Shaping a nanobody against a Sphingomonas DUF2147 protein

The surface this nanobody covers on a DUF2147 domain-containing protein from Sphingomonas consists of neighboring strands and a leucine-rich loop, with arginines alongside. All structures and binding effects described here are computed, and none is measured.

Target sequence: MDWKKPLFAAAALLAVAPSMAAASPLEGRWINPKHSVTVRIGACGPTMCGRVVDASPRAREKAAAGGTPNLIGTPLLTNLAAANGGWKGSVFVPDHNIRASANLKLLAPNQLKVQGCVLAGLLCRSQVWTRID

Starting nanobody: QVQLQESGGGLVEAGGSLRLSCLGSGLTSSFVVIGWFRQAPGKEREFVASIRTSDGSTNYADSVKGRFTISRDNAKNTVYLQMSSLKPEDTAVYYCAGARDPYDFVWGQGTQVTVSS

A model of the two together, with the target as the first chain:
Amino acid sequence: MDWKKPLFAAAALLAVAPSMAAASPLEGRWINPKHSVTVRIGACGPTMCGRVVDASPRAREKAAAGGTPNLIGTPLLTNLAAANGGWKGSVFVPDHNIRASANLKLLAPNQLKVQGCVLAGLLCRSQVWTRID
Amino acid sequence: QVQLQESGGGLVEAGGSLRLSCLGSGLTSSFVVIGWFRQAPGKEREFVASIRTSDGSTNYADSVKGRFTISRDNAKNTVYLQMSSLKPEDTAVYYCAGARDPYDFVWGQGTQVTVSS
């Protein structure tokens, strides 16, 4: 025969599991090699994106001249999804108002290789971004 | 410093043709790729066509394949965009660009192309 337990659950409330989307090792703040732009990478719906959170006066001036007057908050990395042991997506280059394909790979926990390719893959270059948090 | 100067823009009827020119001293010796971009009002700048300086290989955006042809004349330091079968949606400012890498572009000032219906 069953035990009927009284229904007083104590209110252990709890459970508060913070609802984590799984934290990605890509999440955090990253600065470019020139130390002129800092981007925060995090979840953006089903993919990840990176938005500018800090930029030098010269970086802001060049972005505005290229057609991006409000560089802070601008998504530079978009649609980042896991691929090939890293991430693929897009990178926006505000100084030139162009969008490139992006391939990202962690070389170390604090070192992110960002490859941008333009002109349908004809011209590519990599940078290593550094985690600052 | 290489400066790029576009010419040949203007008003043309739909179905017509136009040739754009991009002149730059040292154009083919200073860049890895030379190409054309365009920007319509309220839109991002988009790739149109490119030519690699080392071997003359070309690429085109899907929207212009079969209608536009990029070519060069190294002796004149000039790159051309021959545009045919023009449509109203080709209306934009067309920019010549030389690139050394994805973060190092030199731009002309642009030439307006307007395709009337």

Numbering runs sequentially along each chain, without an antibody scheme. Each mutant is made from the parent sequence, the best design up to that point.

Given F105Y in CDR3, the model expects diminished binding. The original phenylalanine rests against target H96, I98 and V118, whereas the mutant cannot be placed reliably. The added hydroxyl may be awkward in these largely nonpolar surroundings, and F105 stays.

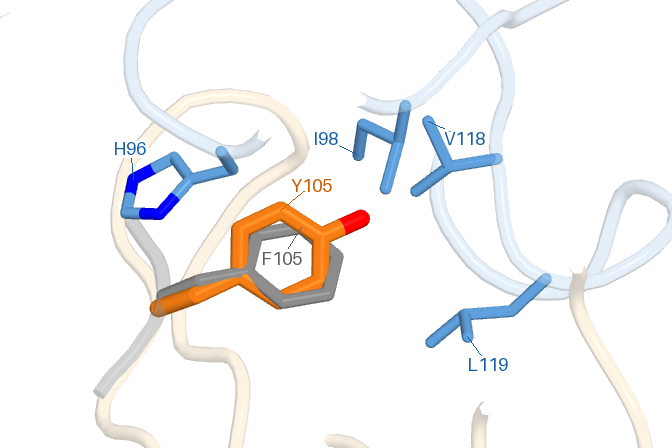
F105Y beside target H96, I98, V118 and L119, with the old side chain gray, the new one orange and target residues blue. Dashes in these pictures mark polar contacts in a single prediction; the discussion ignores those that don't recur across predictions.

The S57R/Y103E pair enhances predicted affinity. In CDR2, serine makes no lasting contact, but the longer arginine reaches target L122. In CDR3, tyrosine lies against target V93, R125 and Q127, while glutamate gives these up for a backbone hydrogen bond to target H96. Binder S50 also gains a hydrogen bond to the backbone of target L119. Neither swap can be credited alone, and both enter the parent sequence.

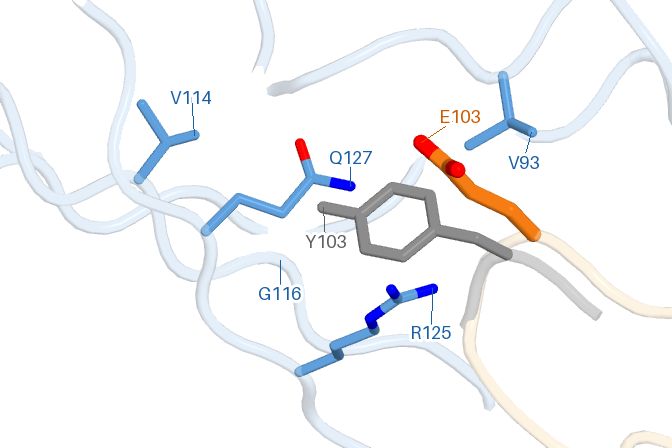
Y103E with target V93, V114, G116, R125 and Q127.

For V32P in CDR1, the forecast is improved binding. Valine leans on target L123 and proline only grazes it, so the benefit probably lies elsewhere, perhaps in a stiffer loop. Binder E103 now forms a salt bridge with target R125, although hydrogen bonds to the backbone of target H96 and A120 are lost. P32 is carried forward.

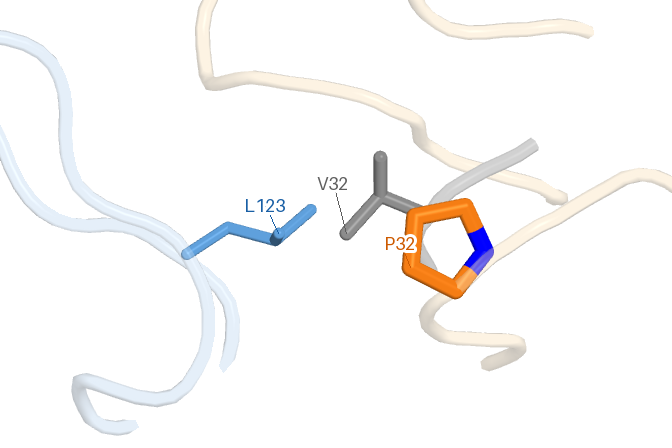
V32P next to target L123.

Introduce F105P and the result is a steep decline in predicted binding. Phenylalanine here covers target H96, I98, V118 and L119, and the proline mutant has no dependable binding orientation. Proline removes the broad aromatic face and constrains the backbone, either of which could explain the loss. The swap is discarded.

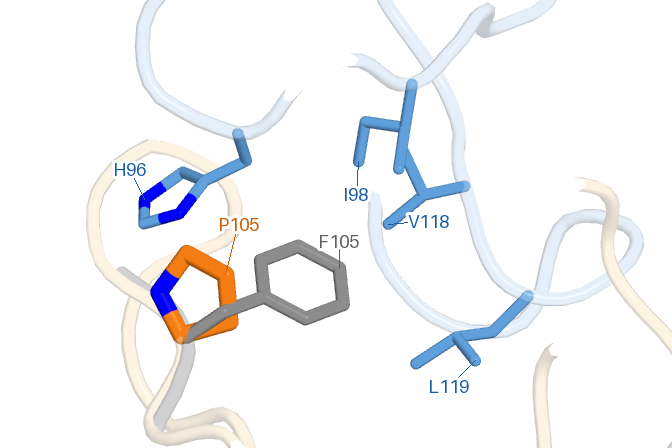
F105P laid onto the parent's pose, near target H96, I98, V118 and L119.

With G35D/E103D, computed binding comes out far weaker than for the parent sequence, which stands. Binder G35 sits at the edge of target L119, and E103 engages target H96 and R125. The mutant yields no trustworthy complex. Aspartate at 35 may force charge against a leucine, while at 103 it may be too short for the salt bridge, but these effects cannot be separated.

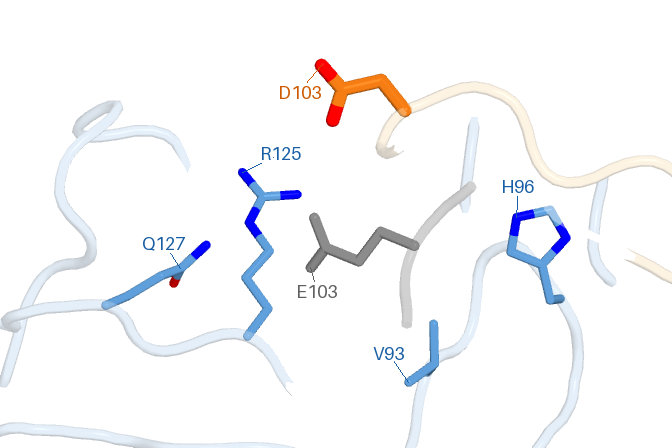
E103D laid onto the parent's pose, near target V93, H96, R125 and Q127.

The model says F105Y, applied to the current parent sequence, weakens the interface. This time the contacts can be compared: tyrosine keeps target H96 and I98 but loses V118 and L119. The hydroxyl plausibly displaces the ring from these nonpolar partners, and phenylalanine is again retained.

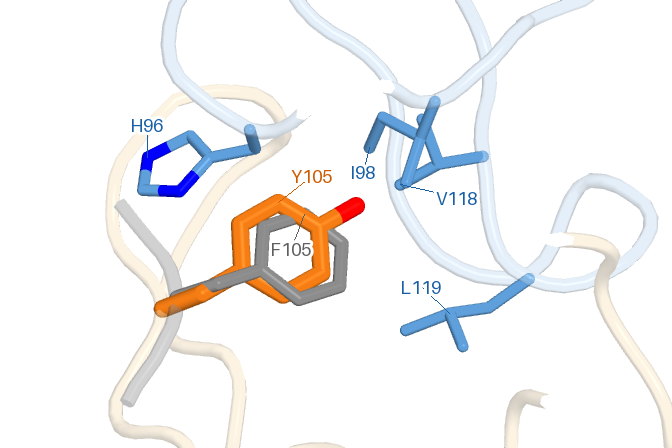
F105Y among target H96, I98, V118 and L119.

Given V33G in CDR1, expected binding is greatly improved. Valine presses against target L119, L122 and L123, whereas glycine merely brushes L119 and L123. Binder R45 also regains its hydrogen bond to the backbone of target H96, while a few other contacts lapse. A reasonable inference is that valine crowds the leucine loop and glycine lets it settle, so contact is not always beneficial. G33 joins the parent sequence.

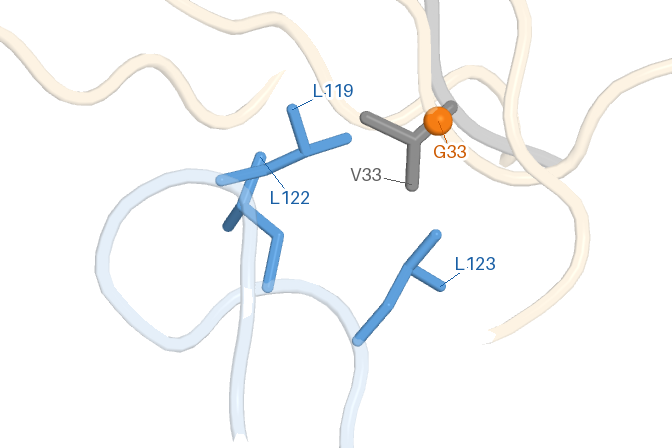
V33G facing target L119, L122 and L123.

The P32Y substitution reduces predicted affinity. Tyrosine makes fuller contact with target L123 than proline does, as valine did earlier. That contact apparently fails to repay the loss of proline's backbone constraint, and P32 remains.

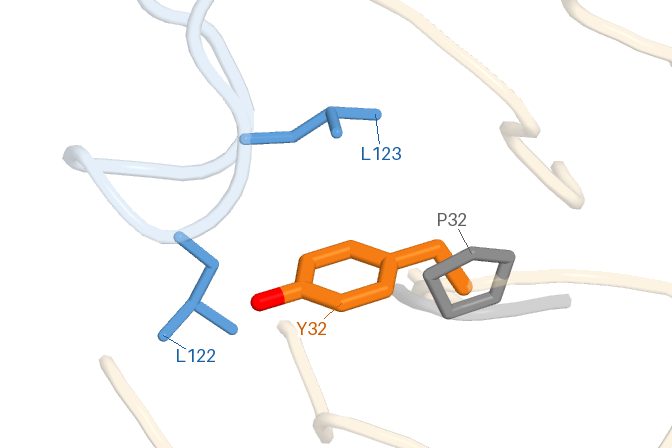
P32Y alongside target L122 and L123.

For G35D/R100P, the prediction is much poorer binding. Binder G35 and CDR3 residue R100 only skim target L119 and L123, respectively, yet the mutant cannot be positioned with confidence. Proline may distort CDR3. G35D has now appeared in two severe losses, which makes it suspect, although it is never tested alone. Neither swap is kept.

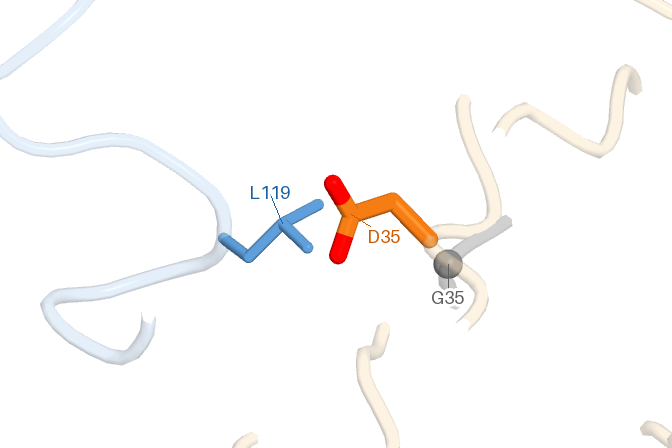
G35D laid onto the parent's pose, beside target L119.

Introduce G33R/R57W and modelled binding drops sharply. Arginine at 33 lies against target L119 and hydrogen-bonds to the backbone of target L122, while tryptophan at 57 preserves contact with L122. However, binder S50 loses its hydrogen bond to target L119, and binder R52 leaves L122. Renewed crowding at 33 would fit the valine result, though tryptophan may share the blame. The parent sequence is unchanged.

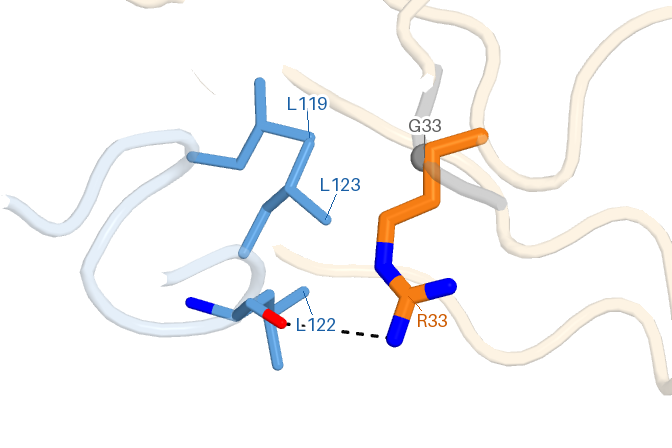
G33R facing target L119, L122 and L123.

With I34L/R57L, predicted binding is about equal to that of the parent sequence, which is retained. Either side chain at CDR1 position 34 has only marginal contact with target L119, and leucine at 57 touches target L122 less than arginine does. Unless the swaps offset each other, arginine is not essential there.

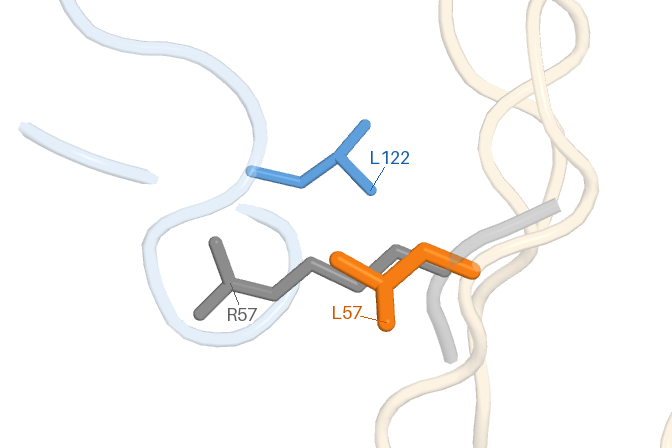
R57L next to target L122.

The model says S50T/F105R severely weakens the interface. Binder S50 nestles against target L119 and hydrogen-bonds to its backbone, while F105 covers target H96, I98 and V118. No reliable pose emerges for the mutant. A charge at 105 probably suits this patch poorly, and threonine's extra methyl may also crowd the loop. Both swaps are dropped.

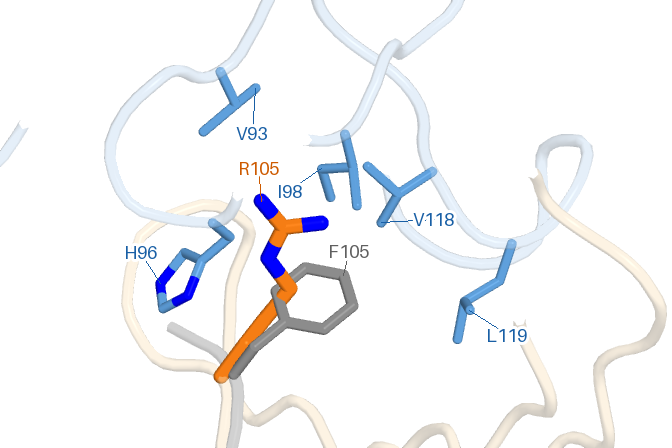
F105R laid onto the parent's pose, near target V93, H96, I98, V118 and L119.

Given P102F in CDR3, the model expects diminished binding. Proline fits against target V118, L123, C124 and R125. Phenylalanine keeps V118 and R125 but trades the others for target G116 and Q127. The compact ring seems to match this spot better and may also hold CDR3 in shape, so P102 stays.

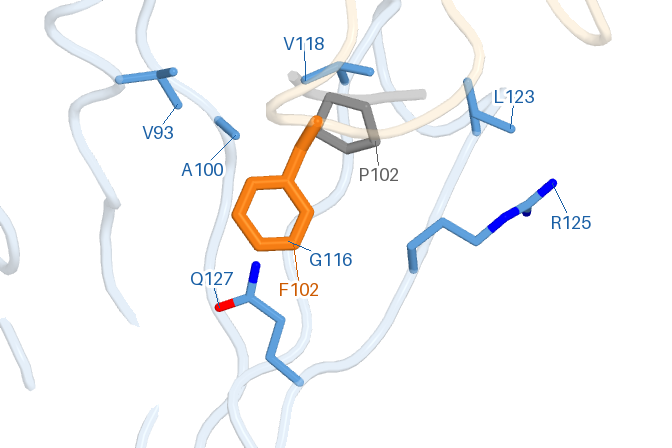
P102F with target G116, V118, L123, R125 and Q127.

The I51E/A99L pair greatly reduces predicted affinity and is set aside. Glutamate at CDR2 position 51 loses isoleucine's faint contact with target L122, and leucine at CDR3 position 99 touches target L119 and L123 as lightly as alanine does. These small changes do not explain the loss. Binder F37 and F47 lose contact with target L119 and A120, respectively, hinting at a wider disturbance, perhaps from charging a normally buried position at 51.

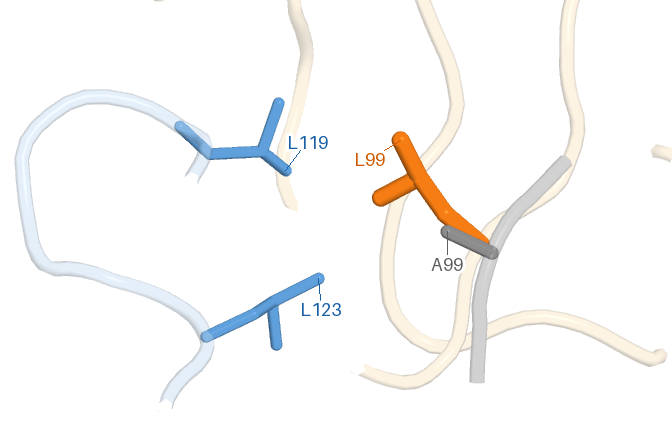
A99L near target L119 and L123.

For P32W, the forecast is poorer binding. Tryptophan rests on target L123 more fully than proline, while binder R45 loses contact with target I98. As with valine and tyrosine, more contact with L123 appears to be worth less than proline's effect on the loop. P32 is kept.

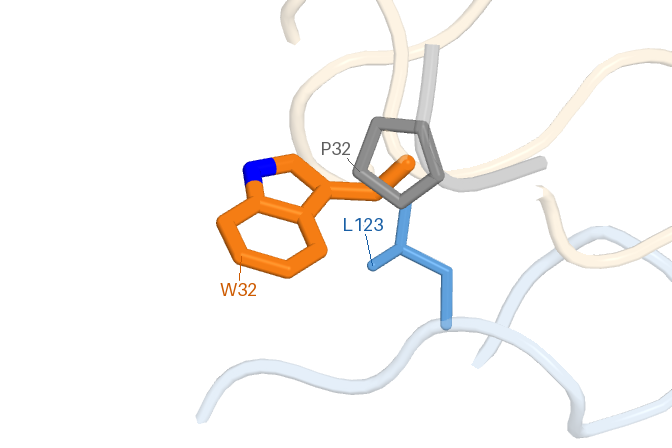
P32W next to target L123.

Introduce N59F in CDR2 and predicted binding shows no real shift. Both side chains lie against target A120 and L122, but phenylalanine cannot make asparagine's hydrogen bond to the A120 backbone. Extra nonpolar surface may compensate, and N59 stays.

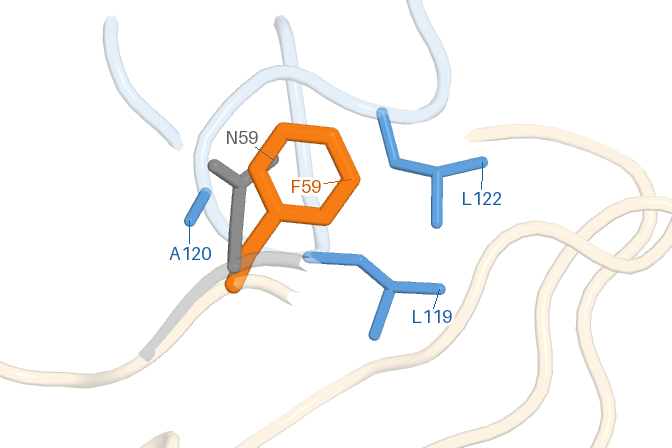
N59F beside target L119, A120 and L122.

The best design overall carries V32P/V33G/S57R/Y103E. It is predicted to bind far better than the starting nanobody, with a confidently modelled interface.

Final sequence: QVQLQESGGGLVEAGGSLRLSCLGSGLTSSFPGIGWFRQAPGKEREFVASIRTSDGRTNYADSVKGRFTISRDNAKNTVYLQMSSLKPEDTAVYYCAGARDPEDFVWGQGTQVTVSS

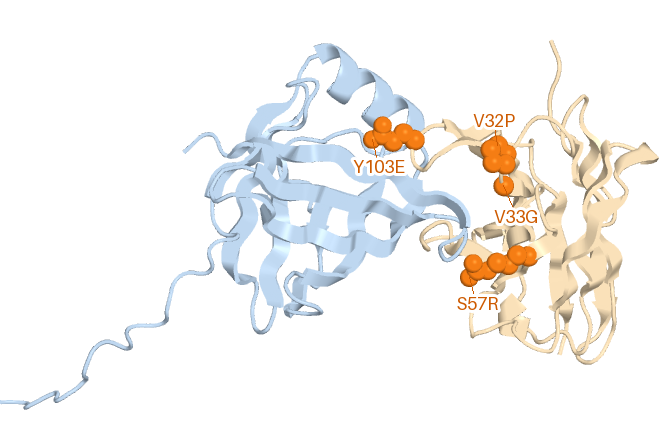
The final complex, with the target pale blue, the binder pale orange and side chains that differ from the start shown as orange spheres.

The predictions favor a binder that leaves room for the target's leucine loop. That means glycine at binder position 33 and proline at 32, with the small G35 and S50 best left alone. Around the loop, binder F37 and F47 supply aromatic contact with target L119, and S50 hydrogen-bonds to its backbone. Binder positions 57 and 59, near target L122, appear more tolerant.

Along the strands, the predictions favor phenylalanine at binder position 105, which joins W107 against target H96 and I98, and compact P102 against target V118 and L123. Acidic side chains meet the target's arginines, with binder D101 and E103 pairing with R125 and binder E44 with R99. The swaps to avoid are aromatics at 32 or 102 and tyrosine or proline at 105. Charges at 33, 35, 51 and 105 also look unfavorable, although that evidence comes only from paired swaps.